Substitutions in a nanobody directed at an HPt domain-containing protein

The target is an HPt domain-containing protein from an Armatimonadota bacterium.

Target sequence: MTEQINRDQNWLNEARSRYIESGSKKISDLEQAIEEVKSDPENKNQKRRLGRLLHNLIGSGASYGFPEISEIARYMAECIKSKSKNEPRLDEETIKNLQRSLNRLRDLFKKLQAQ

Starting nanobody, numbered sequentially along the chain: QVQLQESGGGLVQAGGSLRLSCAASGNTSSINIMGWYRQAPGKERELVASITFFGTTYYADSVKGRFTISRDNAKNTVYLQMNSLKPEDTAVYYCAADENFFGSGGRLLPEHVGYWGQGTQVTVSS

Predicted structure:
């Protein structure tokens, strides 16, 4: 029993470590998606892609035991929800809030990577 | 460096309401959690309510249902709406913020406070 518990802990810790090591890729993908929404604001596909990235991050943050990552991703996902379902454009203040949130997420990954 | 400026304190009758505001200025990107502590005469400073940049809140049991904390991230400002005030709510209320801290479920613990305001007096008369 003790050996199996130790092996299970090692595999989980390794999976969590790999998840955090991929943080630069996750940040880069989000940054690109936000820029695409800025540069092509009438394109519903760009907002949908950003939404999918955020949804995946909400789930993975929780699954790997990083609720702070999920909290930030959830906030960002709420920022992009339209009051009108057919409105693809995000206003300037929403873009600024997404950028502020991304910066905090980047800092969180840096902190977790240093642990 | 970050500065915190409170406003909205004052004298109010029991059962009344007040709204506190706290505006943060300076290097506000380092702040993830803001909130209010209070200190009544002869008592220790206690956390009243706090809120993360992302909307997660904490409330002390003594204020749940009566106080509401909210945040305007564009203005770097947090608000404390205090309803159904009681004489025991009389205290100096201090705005507080972290410095580069994550976690704690929105609860701003004293060891994580990086910045304090100067305080604003709230007095609730019977």
């Amino acid at each position: 029993m003790t050996e199996q518990i130790n092996r299970d802990q090692n595999w989980l810790n390794e999976a969590r470590s790999r998840y955090i090591e991929s943080g630069s890729k996750k940040i880069s993908d989000l940054e690109q998606a936000i820029e695409e929404v800025k540069s092509d604001p009438e394109n519903k596909n760009q907002k949908r892609r950003l939404g999918r990235l955020l949804h995946n991050l909400i789930g993975s943050g929780a699954s790997y035991g990083f609720p702070e990552i999920s909290e930030i991703a959830r906030y960002m996902a709420e920022c992009i929800k339209s009051k009108s379902k057919n409105e693809p454009r995000l206003d300037e203040e929403t873009i600024k809030n997404l950028q502020r949130s991304l910066n905090r997420l980047r800092d969180l990954f840096k902190k977790l990577q240093a642990q | 460096q970050v500065q915190l400026q409170e406003s909205g304190g004052g004298l109010v009758q029991a059962g009344g309401s007040l709204r506190l505001s706290c505006a943060a200025s300076g290097n506000t990107s380092s702040i993830n959690i803001m909130g209010w502590y209070r200190q009544a005469p002869g008592k220790e400073r206690e956390l009243v309510a706090s809120i993360t940049f992302f909307g997660t809140t904490y409330y002390a049991d003594s204020v749940k249902g009566r106080f509401t904390i909210s945040r305007d991230n564009a203005k770097n400002t947090v608000y404390l709406q205090m309803n159904s005030l009681k004489p025991e709510d009389t205290a100096v209320y201090y705005c507080a913020a972290d410095e580069n801290f994550f976690g704690s479920g929105g609860r701003l613990l004293p060891e994580h406070v990086g910045y304090w305001g100067q305080g604003t007096q709230v007095t609730v008369s019977s």

Every structure and every judgment of binding here comes from computation, not from experiment.

Round 1 applies F53Y, E99D and F101V to the starting design, the first parent. Binder F53 in CDR2 lies against target Y75, R100 and R104; in CDR3, F101 grazes target K111 and E99 has no stable contact. The variant ranks far worse. It cannot be placed reliably on the target, so no contacts explain the loss.

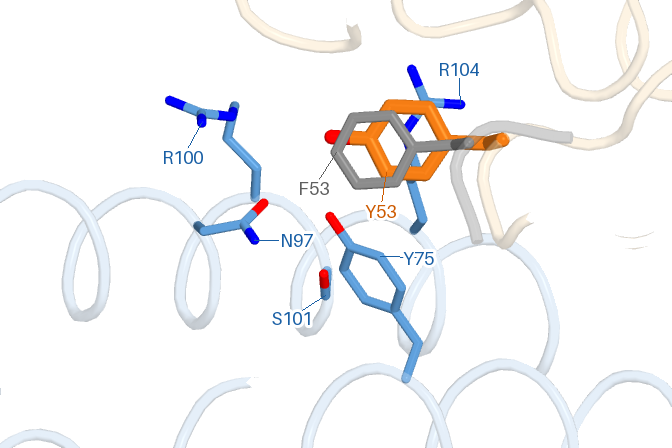
F53Y beside target Y75, N97, R100, S101 and R104, with the old side chain gray, the new one orange and target residues blue. The close-ups each come from a single predicted structure, whose polar contacts are dashed; the discussion ignores those that don't recur across predictions.

Round 2 pairs E99D with T56R, replacing a CDR2 threonine that hydrogen-bonds to target E71. This design is predicted to bind worse. Binder R56 only brushes E71 despite their opposite charges, and D99 finds no partner, so the unreplaced hydrogen bond is a plausible cost.

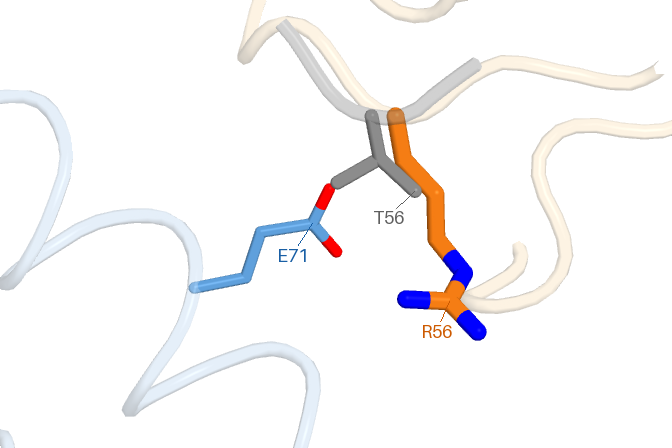
T56R beside target E71.

Round 3 combines F53Y, at the contact with target Y75, R100 and R104, with F101S and G103D, where the old residues lightly touch target K111 and E68, respectively. The set is predicted to be strongly deleterious. No dependable binding mode emerges, although an aspartate near E68 could cause repulsion.

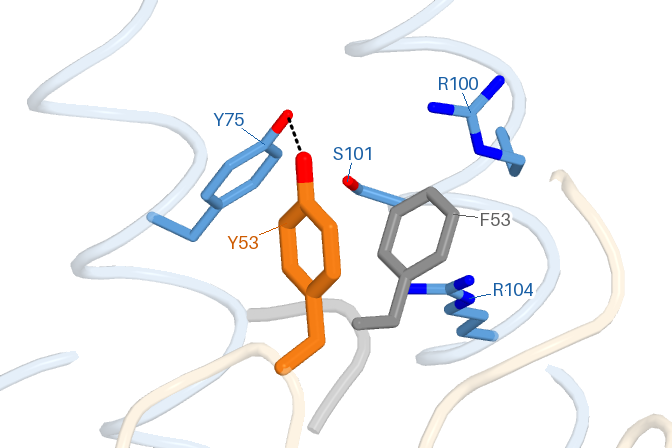
F53Y with target Y75, R100, S101 and R104.

Round 4 makes F54V and T56R in CDR2. Binder F54 rests against target E71, I72, Y75, S101 and R104, while T56 hydrogen-bonds to E71. The pair ranks far worse than the parent. The complex is left uncertain; valine is probably too small to cover the surface beneath the ring, but its effect is not isolated.

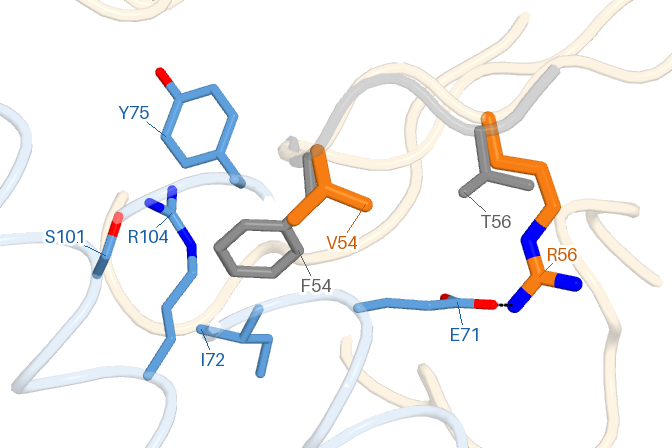
F54V and T56R with target E71, I72, Y75, S101 and R104.

Round 5 changes the same broadly contacting phenylalanine through F54W and adds E99D at the noncontacting CDR3 site. The variant is predicted to bind better and becomes the parent. Binder W54 lies against target E71, I72 and Y75 and hydrogen-bonds to E71, while T52 and T56 lose their bonds to that glutamate. Binder F102 gains contact with target D107, and binder S104 with target E68. Tryptophan likely suits this site by offering both a broad ring and an NH donor, although E99D may contribute indirectly.

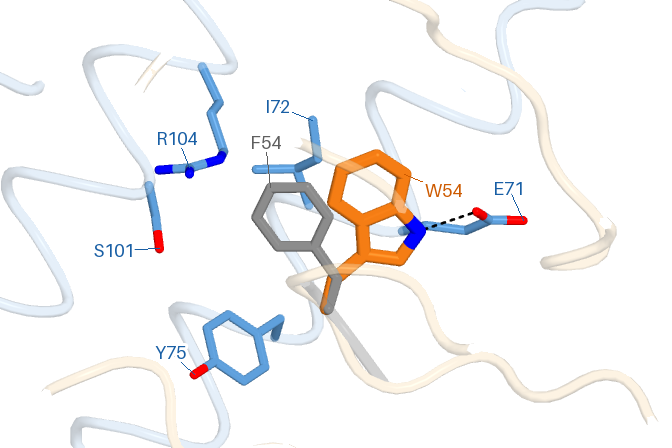
F54W with target E71, I72, Y75, S101 and R104.

Round 6 introduces W54F, Y58N and N100L. Binder W54 holds target E71, I72 and Y75, Y58 in CDR2 has no lasting contact, and N100 in CDR3 makes a backbone hydrogen bond with target K111. The result ranks far worse, with no reliable placement. Phenylalanine lacks the donor for E71, but the starting design docks with F54, so other changes probably matter too.

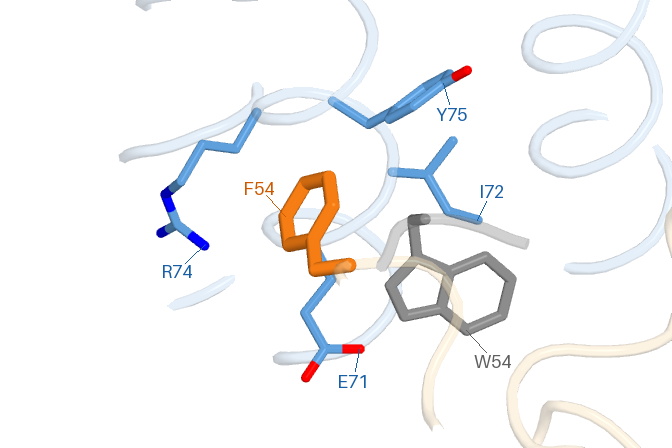
W54F with target E71, I72, R74 and Y75.

Round 7 joins the same W54F reversion to S29P and F102L. Binder S29 in CDR1 skims target R104, and F102 in CDR3 covers target R104, D107 and L108. This variant is predicted to bind far worse. Its position is unresolved; shrinking two aromatic side chains may remove packing, and proline may distort CDR1.

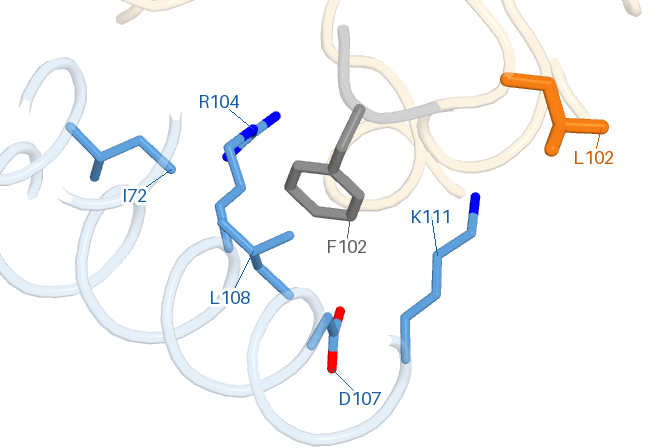
F102L, with the variant overlaid on the parent's pose, near target I72, R104, D107, L108 and K111.

Round 8 tests T28I, N32D and F53W. In CDR1, T28 makes a backbone hydrogen bond with target R104 and N32 also bonds to it, while binder F53 contacts target Y75, R100, S101 and R104. Together the substitutions are predicted to be strongly deleterious. Crowding around R104 is conceivable, but there is no trustworthy complex to confirm it.

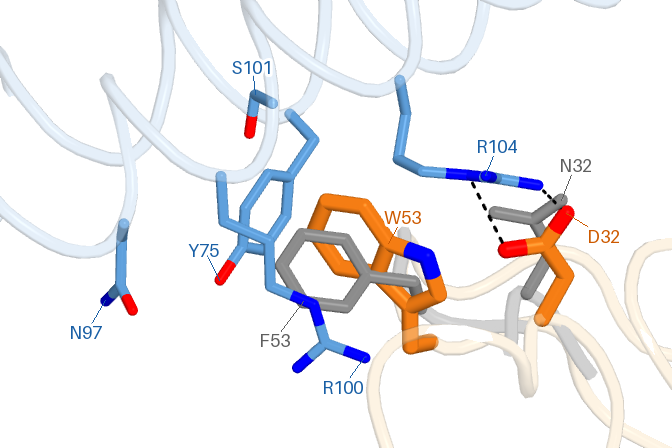
F53W and N32D with target Y75, N97, R100, S101 and R104.

In round 9, I31D and N100E replace binder residues that make backbone hydrogen bonds with target R104 and K111, respectively. The design ranks far worse and has no well-defined binding mode. Placing acids near these basic residues is evidently insufficient, perhaps because the original side chains help shape their loops.

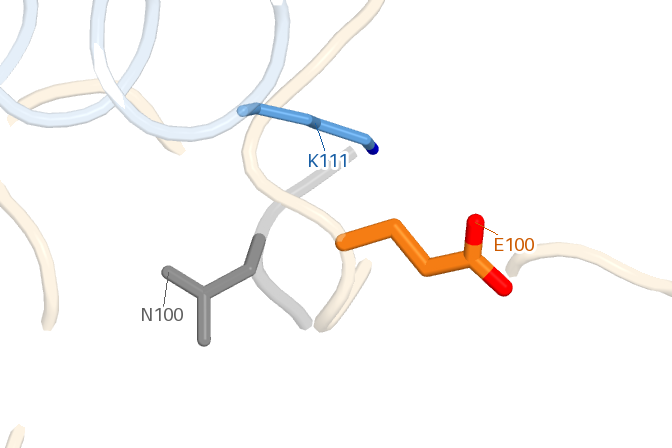
N100E, with the variant overlaid on the parent's pose, near target K111.

Round 10 makes N32D and G103E, where binder N32 hydrogen-bonds to target R104 and G103 grazes target E68. The variant is predicted to bind far worse. Binder D32 forms salt bridges with target R100 and R104, and E103 with target K111, but the nanobody shifts. CDR1 trades its backbone bonds with R104 for bonds with R100, and binder F53 loses R104, while T52 regains target E71. The new charge pairs apparently do not repay the disruption around R104.

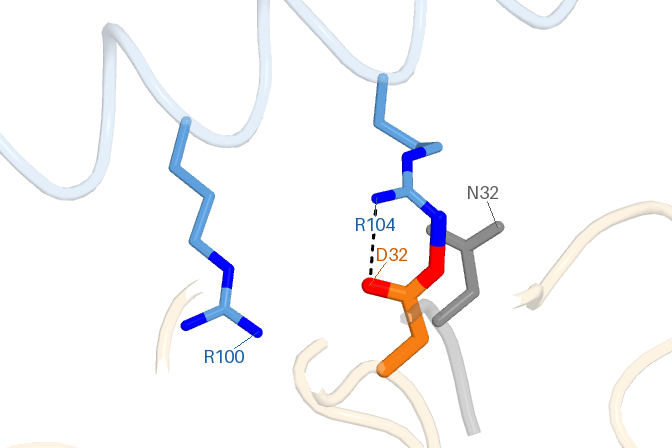
N32D with target R100 and R104.

Round 11 brings together S29D, F53Y and S104M. Binder S29 lightly touches target R104, F53 lies on the patch around target Y75, and binder S104 in CDR3 meets target P67 and E68. The combination ranks worse. Binder D29 bonds to target N103 and pairs with R104, Y53 hydrogen-bonds to target N97, and M104 extends to target E71. Binder W54 loses its hydrogen bond to E71 as T56 regains one. That exchange may be costly, but the contacts, mostly gains, do not clearly explain the result.

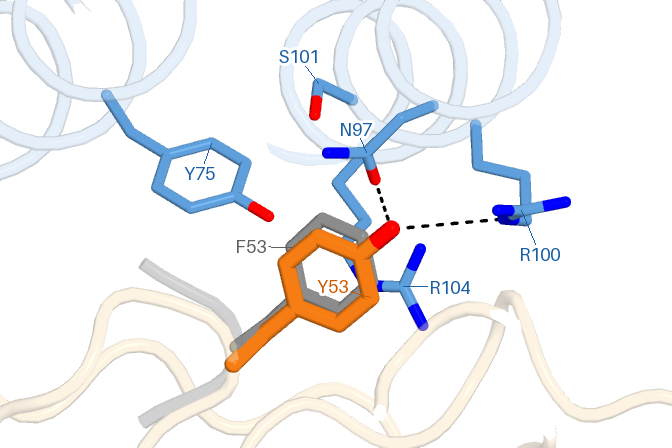
F53Y with target Y75, N97, R100, S101 and R104.

Round 12 alters CDR3 with N100F, G103R and S104T. The old residues provide, in order, a backbone bond with target K111, a glancing contact with E68, and packing against P67 and E68. The changes are predicted to be strongly deleterious. No credible placement results, possibly because the loop cannot hold its shape with the added bulk and without the glycine.

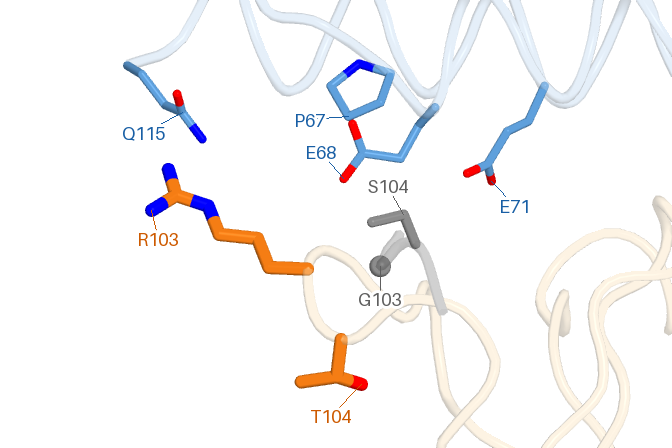
S104T and G103R, with the variant overlaid on the parent's pose, near target P67, E68, E71 and Q115.

Round 13 applies F53E, W54M and N100W, replacing both CDR2 rings that meet target Y75 and the residue bonded to target K111. The variant ranks far worse and cannot be positioned with confidence. Lost aromatic packing is a likely cause, though N100W may share responsibility.

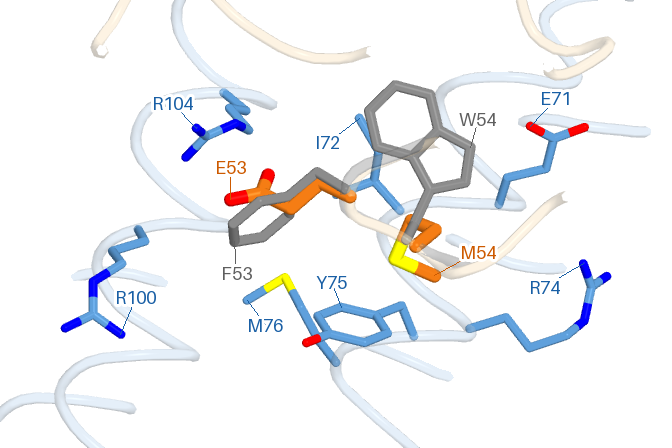
F53E and W54M, with the variant overlaid on the parent's pose, near target E71, I72, Y75, R100 and R104.

Round 14 makes F102R, S104T and G105R in CDR3. Binder F102 covers target R104, D107 and L108, S104 meets target P67 and E68, and G105 skims target E71. This design is predicted to bind worse. Binder R102 forms a salt bridge with D107, T104 bonds to E68 and contacts L108, and R105 makes a backbone bond with E68. The nanobody moves, however, and T28, I31 and N32 all lose their bonds to target R104, which probably outweighs the gains.

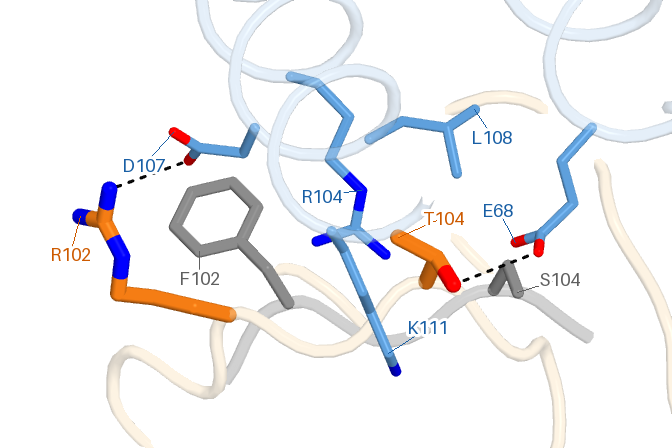
F102R and S104T, with the parent overlaid on the new pose, near target E68, R104, D107, L108 and K111.

Round 15 tests N32F, G103Q and G105I. Binder N32 hydrogen-bonds to target R104, and the two glycines sit at the edge of target E68 and E71. The set ranks far worse, leaving the complex undefined. Phenylalanine cannot reproduce asparagine's side-chain hydrogen bonding, and replacing the glycines may restrict CDR3.

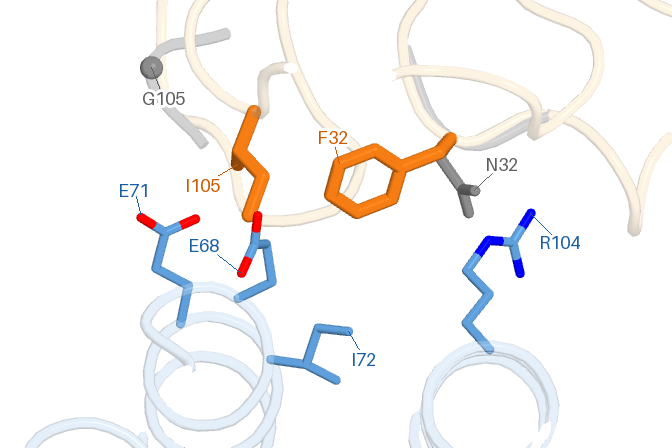
G105I and N32F, with the variant overlaid on the parent's pose, near target E68, E71, I72 and R104.

Round 16 combines F53Y, T56R and H112G. Binder F53 contacts target Y75, R100, S101 and R104, T56 now only grazes target E71, and H112 in CDR3 has no stable contact. The combination is predicted to be beneficial and becomes the parent. Binder Y53 keeps Y75 and R104 and hydrogen-bonds to target N97, while R56 forms a salt bridge with E71. Binder F102 exchanges target R104 for E68 and K111, and G103 gains a backbone bond with E68 as S104 loosens there. The added polar bonds plausibly help, yet F53Y and T56R each appear in poorer variants, so any benefit seems to depend on context, perhaps W54, each other or H112G.

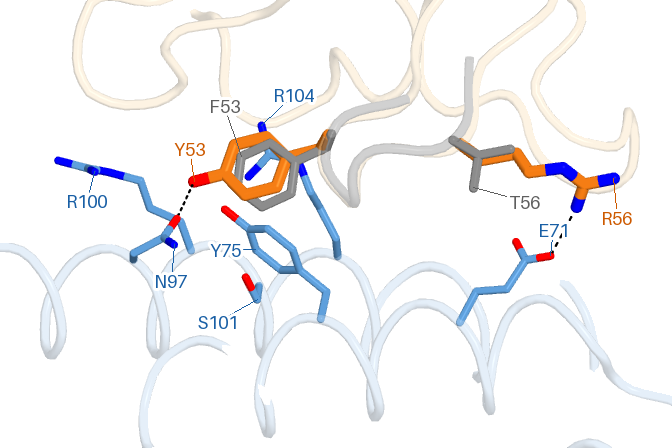
F53Y and T56R with target E71, Y75, N97, R100, S101 and R104.

Round 17 introduces S29G, Y53F and S104R. Binder S29 and S104 lightly touch target R104 and E68, respectively, and Y53 bonds to target N97 while lying against Y75 and R104. The variant is predicted to bind far worse. Binder F53 still touches N97 but lacks the bonding hydroxyl, and the new arginine finds no steady partner. Binder T28 and N32 lose their bonds to target R104, and W54 its bond to target E71, suggesting a loosening across both CDR1 and CDR2.

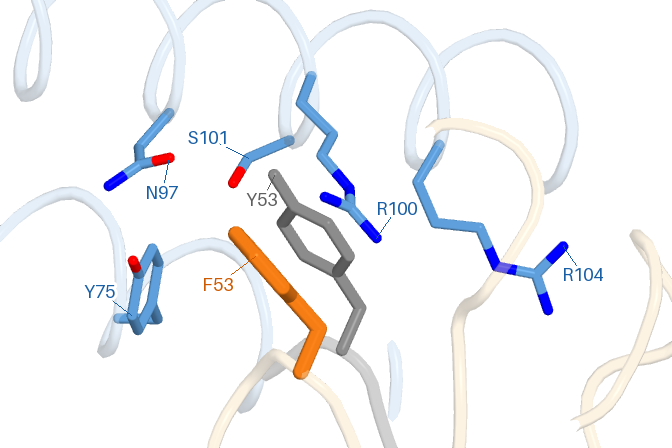
Y53F with target Y75, N97, R100, S101 and R104.

The best design is that of round 16, carrying F53Y, F54W, T56R, E99D and H112G. It ranks far better than the starting nanobody, and its interface is predicted with moderate confidence.

Final sequence: QVQLQESGGGLVQAGGSLRLSCAASGNTSSINIMGWYRQAPGKERELVASITYWGRTYYADSVKGRFTISRDNAKNTVYLQMNSLKPEDTAVYYCAADDNFFGSGGRLLPEGVGYWGQGTQVTVSS

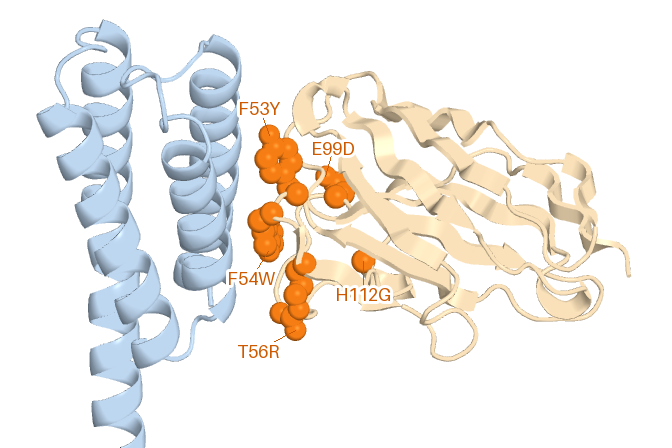
The whole final complex, with the target pale blue, the binder pale orange and side chains that differ from the start as orange spheres.

On this helical target surface, the predictions favor an aromatic center in CDR2 with polar groups at its edges. Binder W54 covers target I72 and Y75 and bonds to E71, while Y53 lies against target Y75 and R104 and bonds to N97. In this setting, binder R56 supplies a positive partner for E71, and framework N73 hydrogen-bonds to Y75. The predictions also favor keeping binder T28, I31 and a neutral, polar N32 bonded to target R104, although framework R71 remains a nearby like charge. In CDR3 they favor aromatic F102 against target E68, D107, L108 and K111, with binder N100 and G103 retained for backbone bonds to K111 and E68. Binder D99 and G112 have no steady contacts, and their contributions are unresolved.

The predictions disfavor combinations that strip the rings from binder positions 53, 54 or 102, put larger residues in place of G103 and G105, or gain salt bridges while pulling CDR1 away from target R104. Because every round changes several residues, these preferences are better supported for combinations than for any single substitution.